# Substitutions in a nanobody against a MarR-family transcriptional regulator

Target sequence: MDAESLMKKYMVDDDSRKQAIFASIFVMQNKLQTTCDKLDPELTMKQWLLLAIADSVDETLTLTKLGELMGCSRQNVKKLAIALEKKGFIEIEQNEKDSRAICLVTKDRVQEYSKKVRGMQEKVLQLLFEDFTEKEVEQLFFGIMKLSIGIENVKNYVENNDVGE

Starting nanobody (VHH) sequence: EVQLVESGGGLVQAGGSLGLSCSASGLDFSTYTMGWYRQAPGKQREFVARIESDGDTEYADTVKGRFTISRDNAKNTVYLQMNSLKPEDTAVYYCSSQRLYGFKYWGQGTLVTVSS

The site on this MarR-family regulator includes a helical stretch from W48 to S56, the loop residues V57 and D58 just beyond it, and a helical surface running from D108 to Q121. The nanobody, or binder, meets the helices mainly with CDR3, while acidic D58 of the target draws contacts from CDR2, CDR3 and the framework. Numbering runs sequentially along each chain, with no antibody scheme.

Nothing here has been assayed: every structure and every effect on binding is a model's prediction. Each variant is compared with the parent sequence, meaning the best design up to that point.

## 1. R50H

Is the binder with R50H predicted to be weaker or stronger?

Weaker. In the parent sequence, R50 of CDR2 lies against the target's D58 and forms a salt bridge with it. Histidine is shorter, mostly uncharged and built around a rigid ring, so it may not present a polar group where the carboxylate can use it. The variant cannot be placed on the target with confidence, which leaves its contacts unknown.

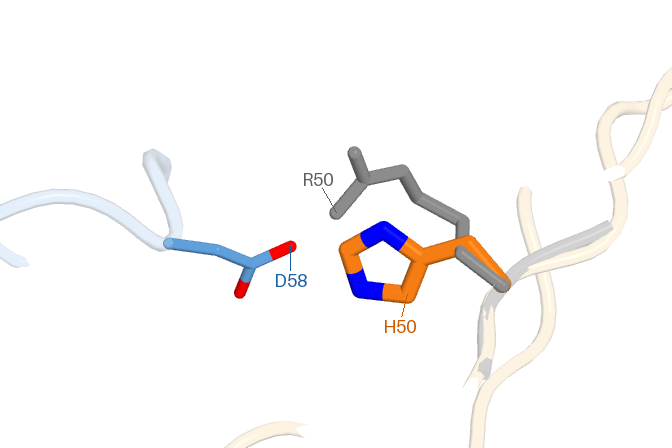
R50H overlaid on the parent's pose near D58, with the old side chain in gray, the new one in orange and the target's residues in blue. Throughout, dashed lines are the polar contacts of just the one model drawn; the text follows the consensus of the predictions, so the two can differ.

## 2. Y101R

Is Y101R expected to improve, impair or maintain binding?

It likely impairs it. The binder's Y101, in CDR3, rests on the target's I53, an aromatic ring against a nonpolar side chain. Arginine replaces that ring with a flexible, charged group that probably covers isoleucine poorly, though no reliable pose emerges to confirm this.

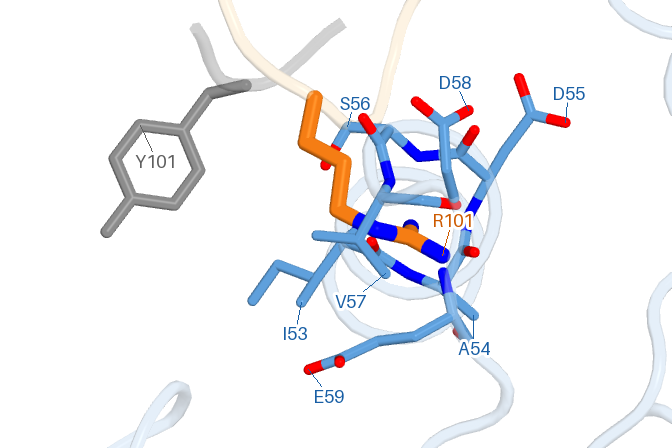
Y101R superimposed on the parent's pose, beside target residues I53 through E59.

## 3. F103R

Does F103R impair predicted binding to the target?

Yes, it does. F103 of CDR3 is the binder's most widely connected residue, nestled among the target's W48, L51, A52, D55, V110, Y113 and S114. This pocket is largely hydrophobic, and burying a charge there is probably costly even with D55 nearby. Where the arginine variant sits is uncertain.

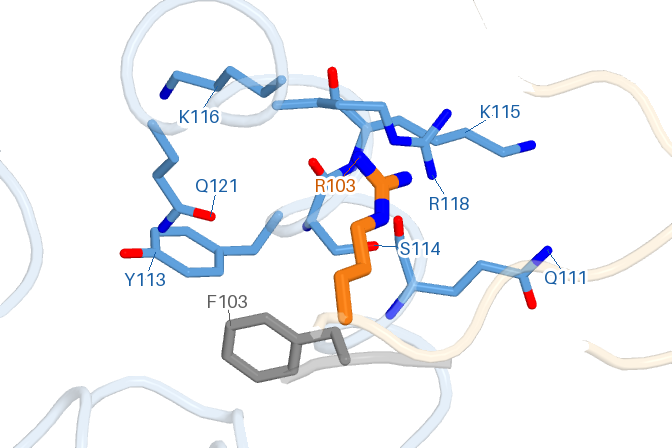
F103R overlaid on the parent's pose, with target residues including Y113, S114 and R118.

## 4. F103Y

Is the F103Y variant predicted to bind more strongly than the parent sequence?

No, more weakly. Tyrosine keeps the ring that fills the pocket between the target's W48 and Y113 and adds only a hydroxyl, yet the modelled complex becomes unreliable. The pocket may have neither room nor a suitable partner for a polar group at the ring's tip.

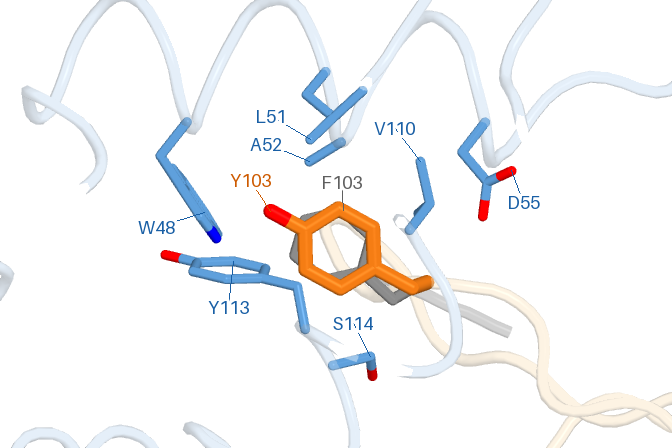
F103Y among target residues W48, L51, A52, D55, V110, Y113 and S114.

## 5. R50K + Q98I + F103H

How does predicted affinity respond to R50K + Q98I + F103H?

It falls. Lysine keeps the positive charge facing the target's D58, with a different reach. Isoleucine cannot make the hydrogen bond that Q98 of CDR3 donates to the backbone of the target's S56, and histidine brings a smaller, more polar ring to the F103 pocket. With simultaneous substitutions and no trustworthy pose, the loss cannot be assigned to any one of them.

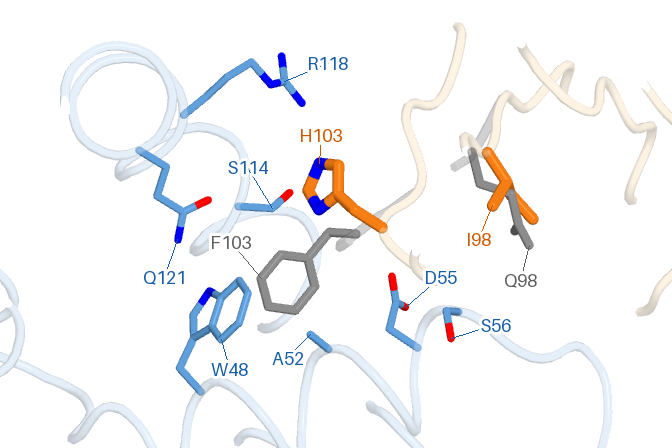
F103H and Q98I laid over the parent's pose, near target residues including W48, D55, S56 and S114.

## 6. Q98T

Weaker or stronger in the model: the binder with Q98T?

Stronger. The shorter threonine gives up glutamine's hydrogen bond to the backbone of the target's S56 and only grazes that residue. The binder's framework Y37 also stops packing against the target's D58. These losses do not explain the gain, although a compact side chain might suit the shape of CDR3. Q98T enters the parent sequence.

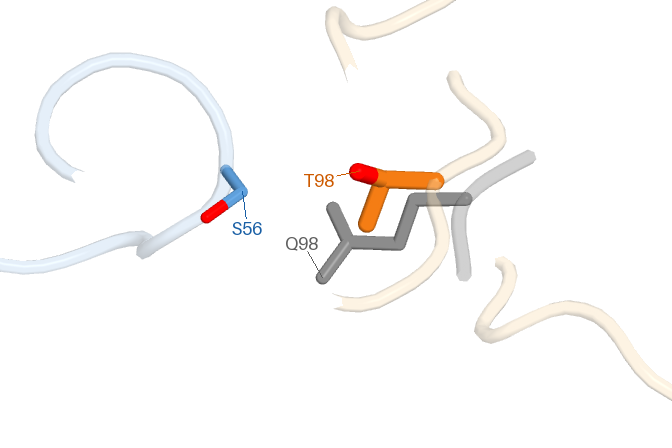
Q98T next to the target's S56.

## 7. D56S + G102Q + Y105F

Should D56S + G102Q + Y105F improve, impair or maintain modelled binding?

The combination likely improves it. The binder's position 56, in CDR2, has no lasting target contact as aspartate or serine. In CDR3, Q102 brushes the target's A52 and S56 just as glycine does, and F105 lies against the target's R118 just as tyrosine does.

The contacts therefore offer no explanation. Removing a negative charge could help near an acidic site, and replacing glycine could stiffen the loop, but neither effect is isolated. All three substitutions are carried forward.

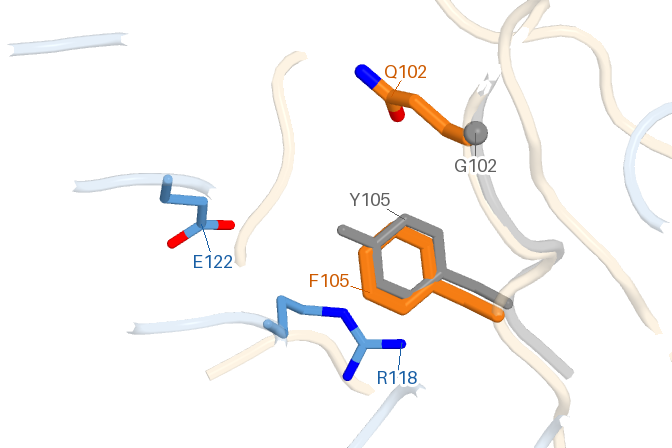
Y105F and G102Q, with the target's R118 and E122.

## 8. F103N

Is F103N predicted to impair binding?

Yes, severely. Asparagine forms hydrogen bonds with the target's D55, S114 and the backbone of L51, and stays against D55 and V110. It loses the ring's contacts with the target's W48, A52 and Y113.

The surroundings shift too: the binder's F105 moves from the target's R118 to S114, while the binder's V2 and the backbone of G26 engage R118. The new hydrogen bonds apparently cannot make up for leaving a hydrophobic pocket underfilled.

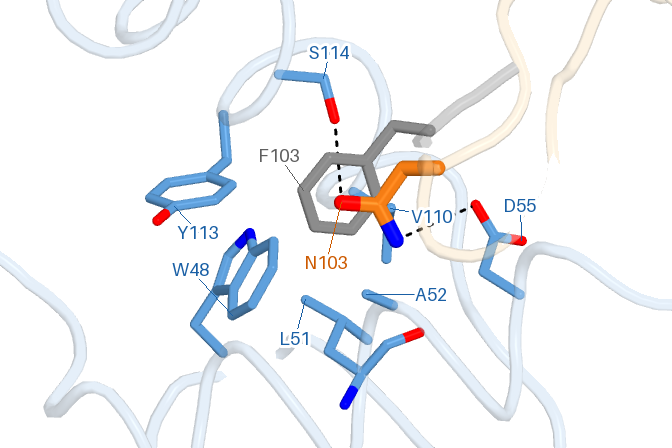
F103N with target residues including W48, L51, D55, V110 and S114.

## 9. F103M

Does the model make F103M a stronger binder than the parent sequence?

No, a weaker one. Methionine is nonpolar and keeps phenylalanine's contacts with the target's L51, A52, D55, V110, Y113 and S114, but it does not reach W48. The loss is milder than with asparagine, which suggests that hydrophobicity supplies part of what the pocket needs and a flat ring meeting W48 supplies more.

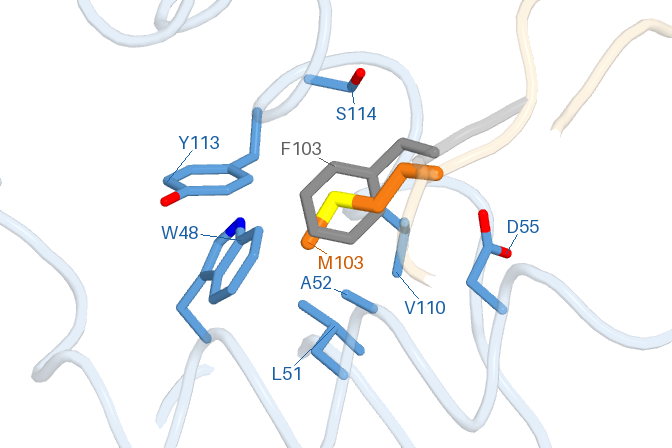
F103M with the target's W48, L51, A52, D55, V110, Y113 and S114.

## 10. Y101I

What happens to predicted affinity with Y101I?

It falls sharply. Isoleucine might seem a natural partner for the target's I53, on which the binder's tyrosine rests, but the variant finds no dependable pose. Nonpolar character alone appears insufficient, perhaps because a short, branched side chain lacks the ring's reach and breadth.

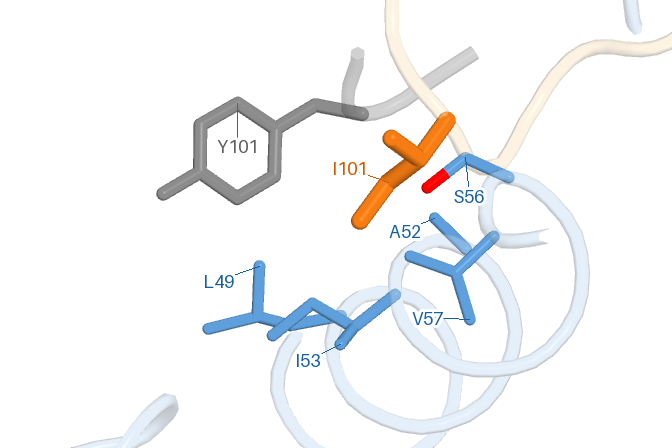
Y101I overlaid on the parent's pose, near the target's L49, A52, I53, S56 and V57.

## 11. Y101G

Does the binder with Y101G come out weaker or stronger in the prediction?

Much weaker. Glycine removes the side chain that covers the target's I53 and may also loosen CDR3 close to F103. The variant's placement is unresolved, but along with the arginine and isoleucine results, this suggests that tyrosine's shape matters here.

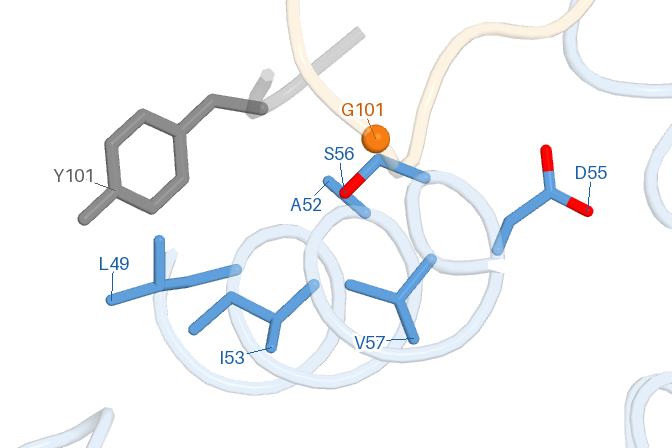
Y101G superimposed on the parent's pose, with target residues including L49, I53 and S56.

## 12. R50N

Would R50N be expected to improve, impair or maintain binding?

It likely improves it. Asparagine trades arginine's salt bridge with the target's D58 for a hydrogen bond and still sits against that residue. The backbone of the binder's Y101 also gains a hydrogen bond to the target's S56.

A positive charge thus seems unnecessary here. A compact amide may satisfy D58 while letting CDR3 settle against the helix, in a way that histidine's ring perhaps cannot. R50N joins the parent sequence.

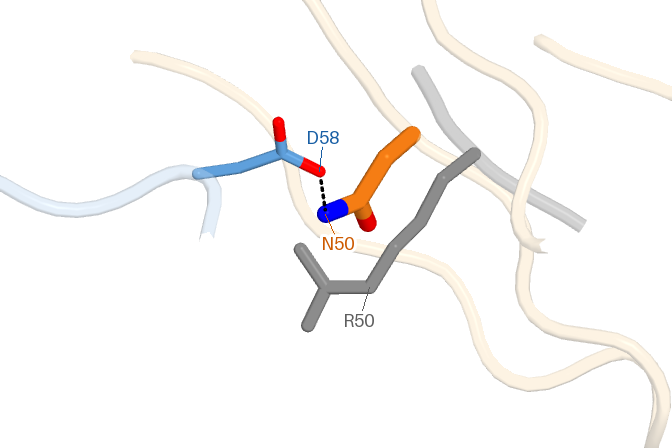
R50N beside the target's D58.

## 13. N50F

Does N50F impair binding in the model?

Yes, and by a wide margin. Phenylalanine cannot keep asparagine's hydrogen bond to the target's D58, and it brings a bulky nonpolar ring toward a carboxylate. No convincing complex results. As with histidine, a ring seems a poor fit at this position.

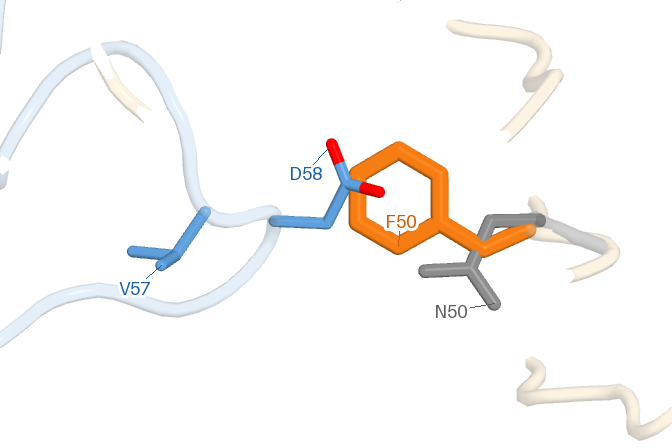
N50F laid over the parent's pose, near the target's V57 and D58.

## 14. T33S

Is the T33S variant expected to bind better than the parent sequence?

No, worse. T33 of CDR1 makes only glancing contact with the target's D58, and serine, a methyl group smaller, makes no persistent contact. The binder's Y101 picks up the target's L49, without a net benefit. The methyl may help support the residues around D58, but such small contact changes explain little.

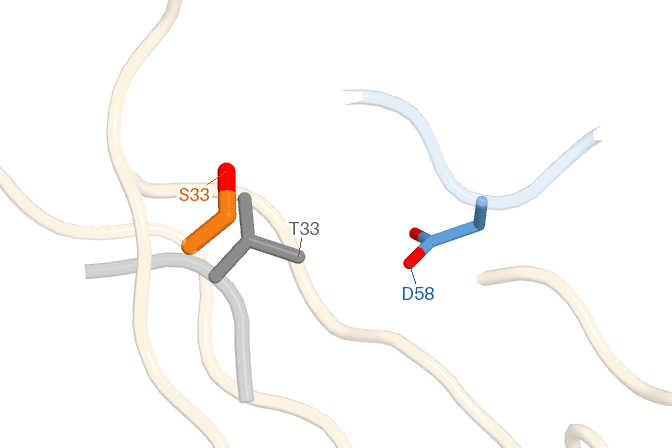
T33S near the target's D58.

## 15. F105W

How does F105W affect predicted affinity?

It holds about steady. Tryptophan lies against the target's R118 as phenylalanine does, and the binder's Y101 again gains contact with the target's L49. Aromatic rings pair well with arginine, and the larger ring seems to be accommodated without adding anything. The parent sequence keeps F105.

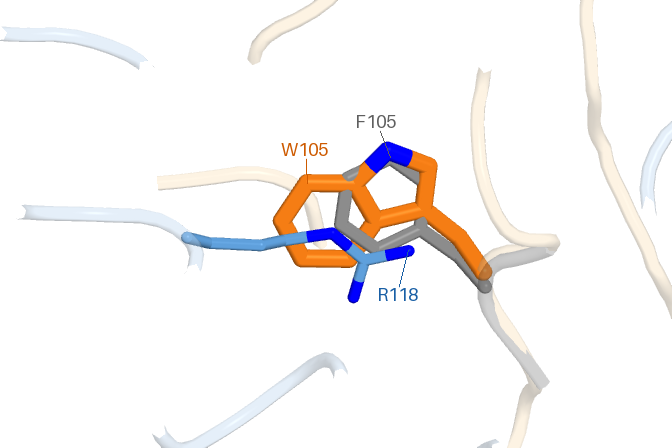
F105W against the target's R118.

## Which design comes out best?

The best design is variant 12, which carries R50N + D56S + Q98T + G102Q + Y105F. It is predicted to bind far better than the starting nanobody, with moderate confidence in the modelled interface.

Final sequence: EVQLVESGGGLVQAGGSLGLSCSASGLDFSTYTMGWYRQAPGKQREFVANIESDGSTEYADTVKGRFTISRDNAKNTVYLQMNSLKPEDTAVYYCSSTRLYQFKFWGQGTLVTVSS

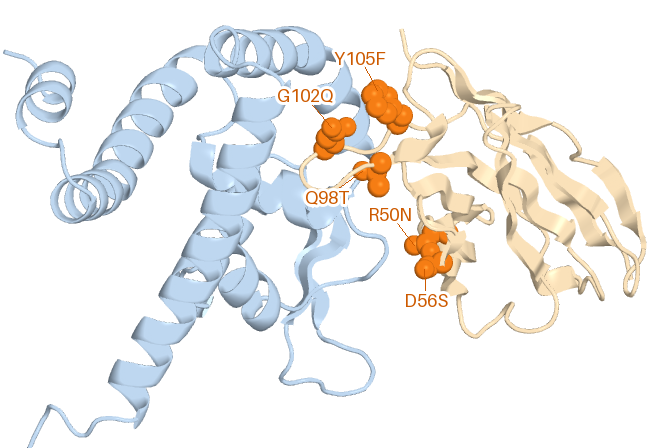
The whole final complex, with the target in pale blue, the binder in pale orange and the side chains that differ from the start as orange spheres.

## What does this target want from a binder?

The predictions favor phenylalanine at binder position 103, filling the pocket lined by the target's W48, L51, A52, V110 and Y113, and tyrosine at 101, covering the target's I53. Every replacement tried at these positions lowers predicted affinity, even conservative ones. Position 105 is more tolerant, with tyrosine, phenylalanine and tryptophan all contacting the target's R118.

Around the target's D58, the predictions favor a compact hydrogen-bond donor, asparagine, at binder position 50, and threonine over serine at 33. Threonine is also preferred to glutamine at 98, while the binder's S56, Q102 and F105 are supported only as a group.

Other binder residues complete the modelled interface but are never varied. K104 forms a salt bridge with the target's D58 and hydrogen bonds with D55 and the V57 backbone. From the framework, Y37 and F47 meet the target's D58, W106 rests on Q111, and Q44 hydrogen bonds to E91.

The predictions argue against polar or charged side chains at binder position 103, loss of the ring at 101 or 103, and rings at 50.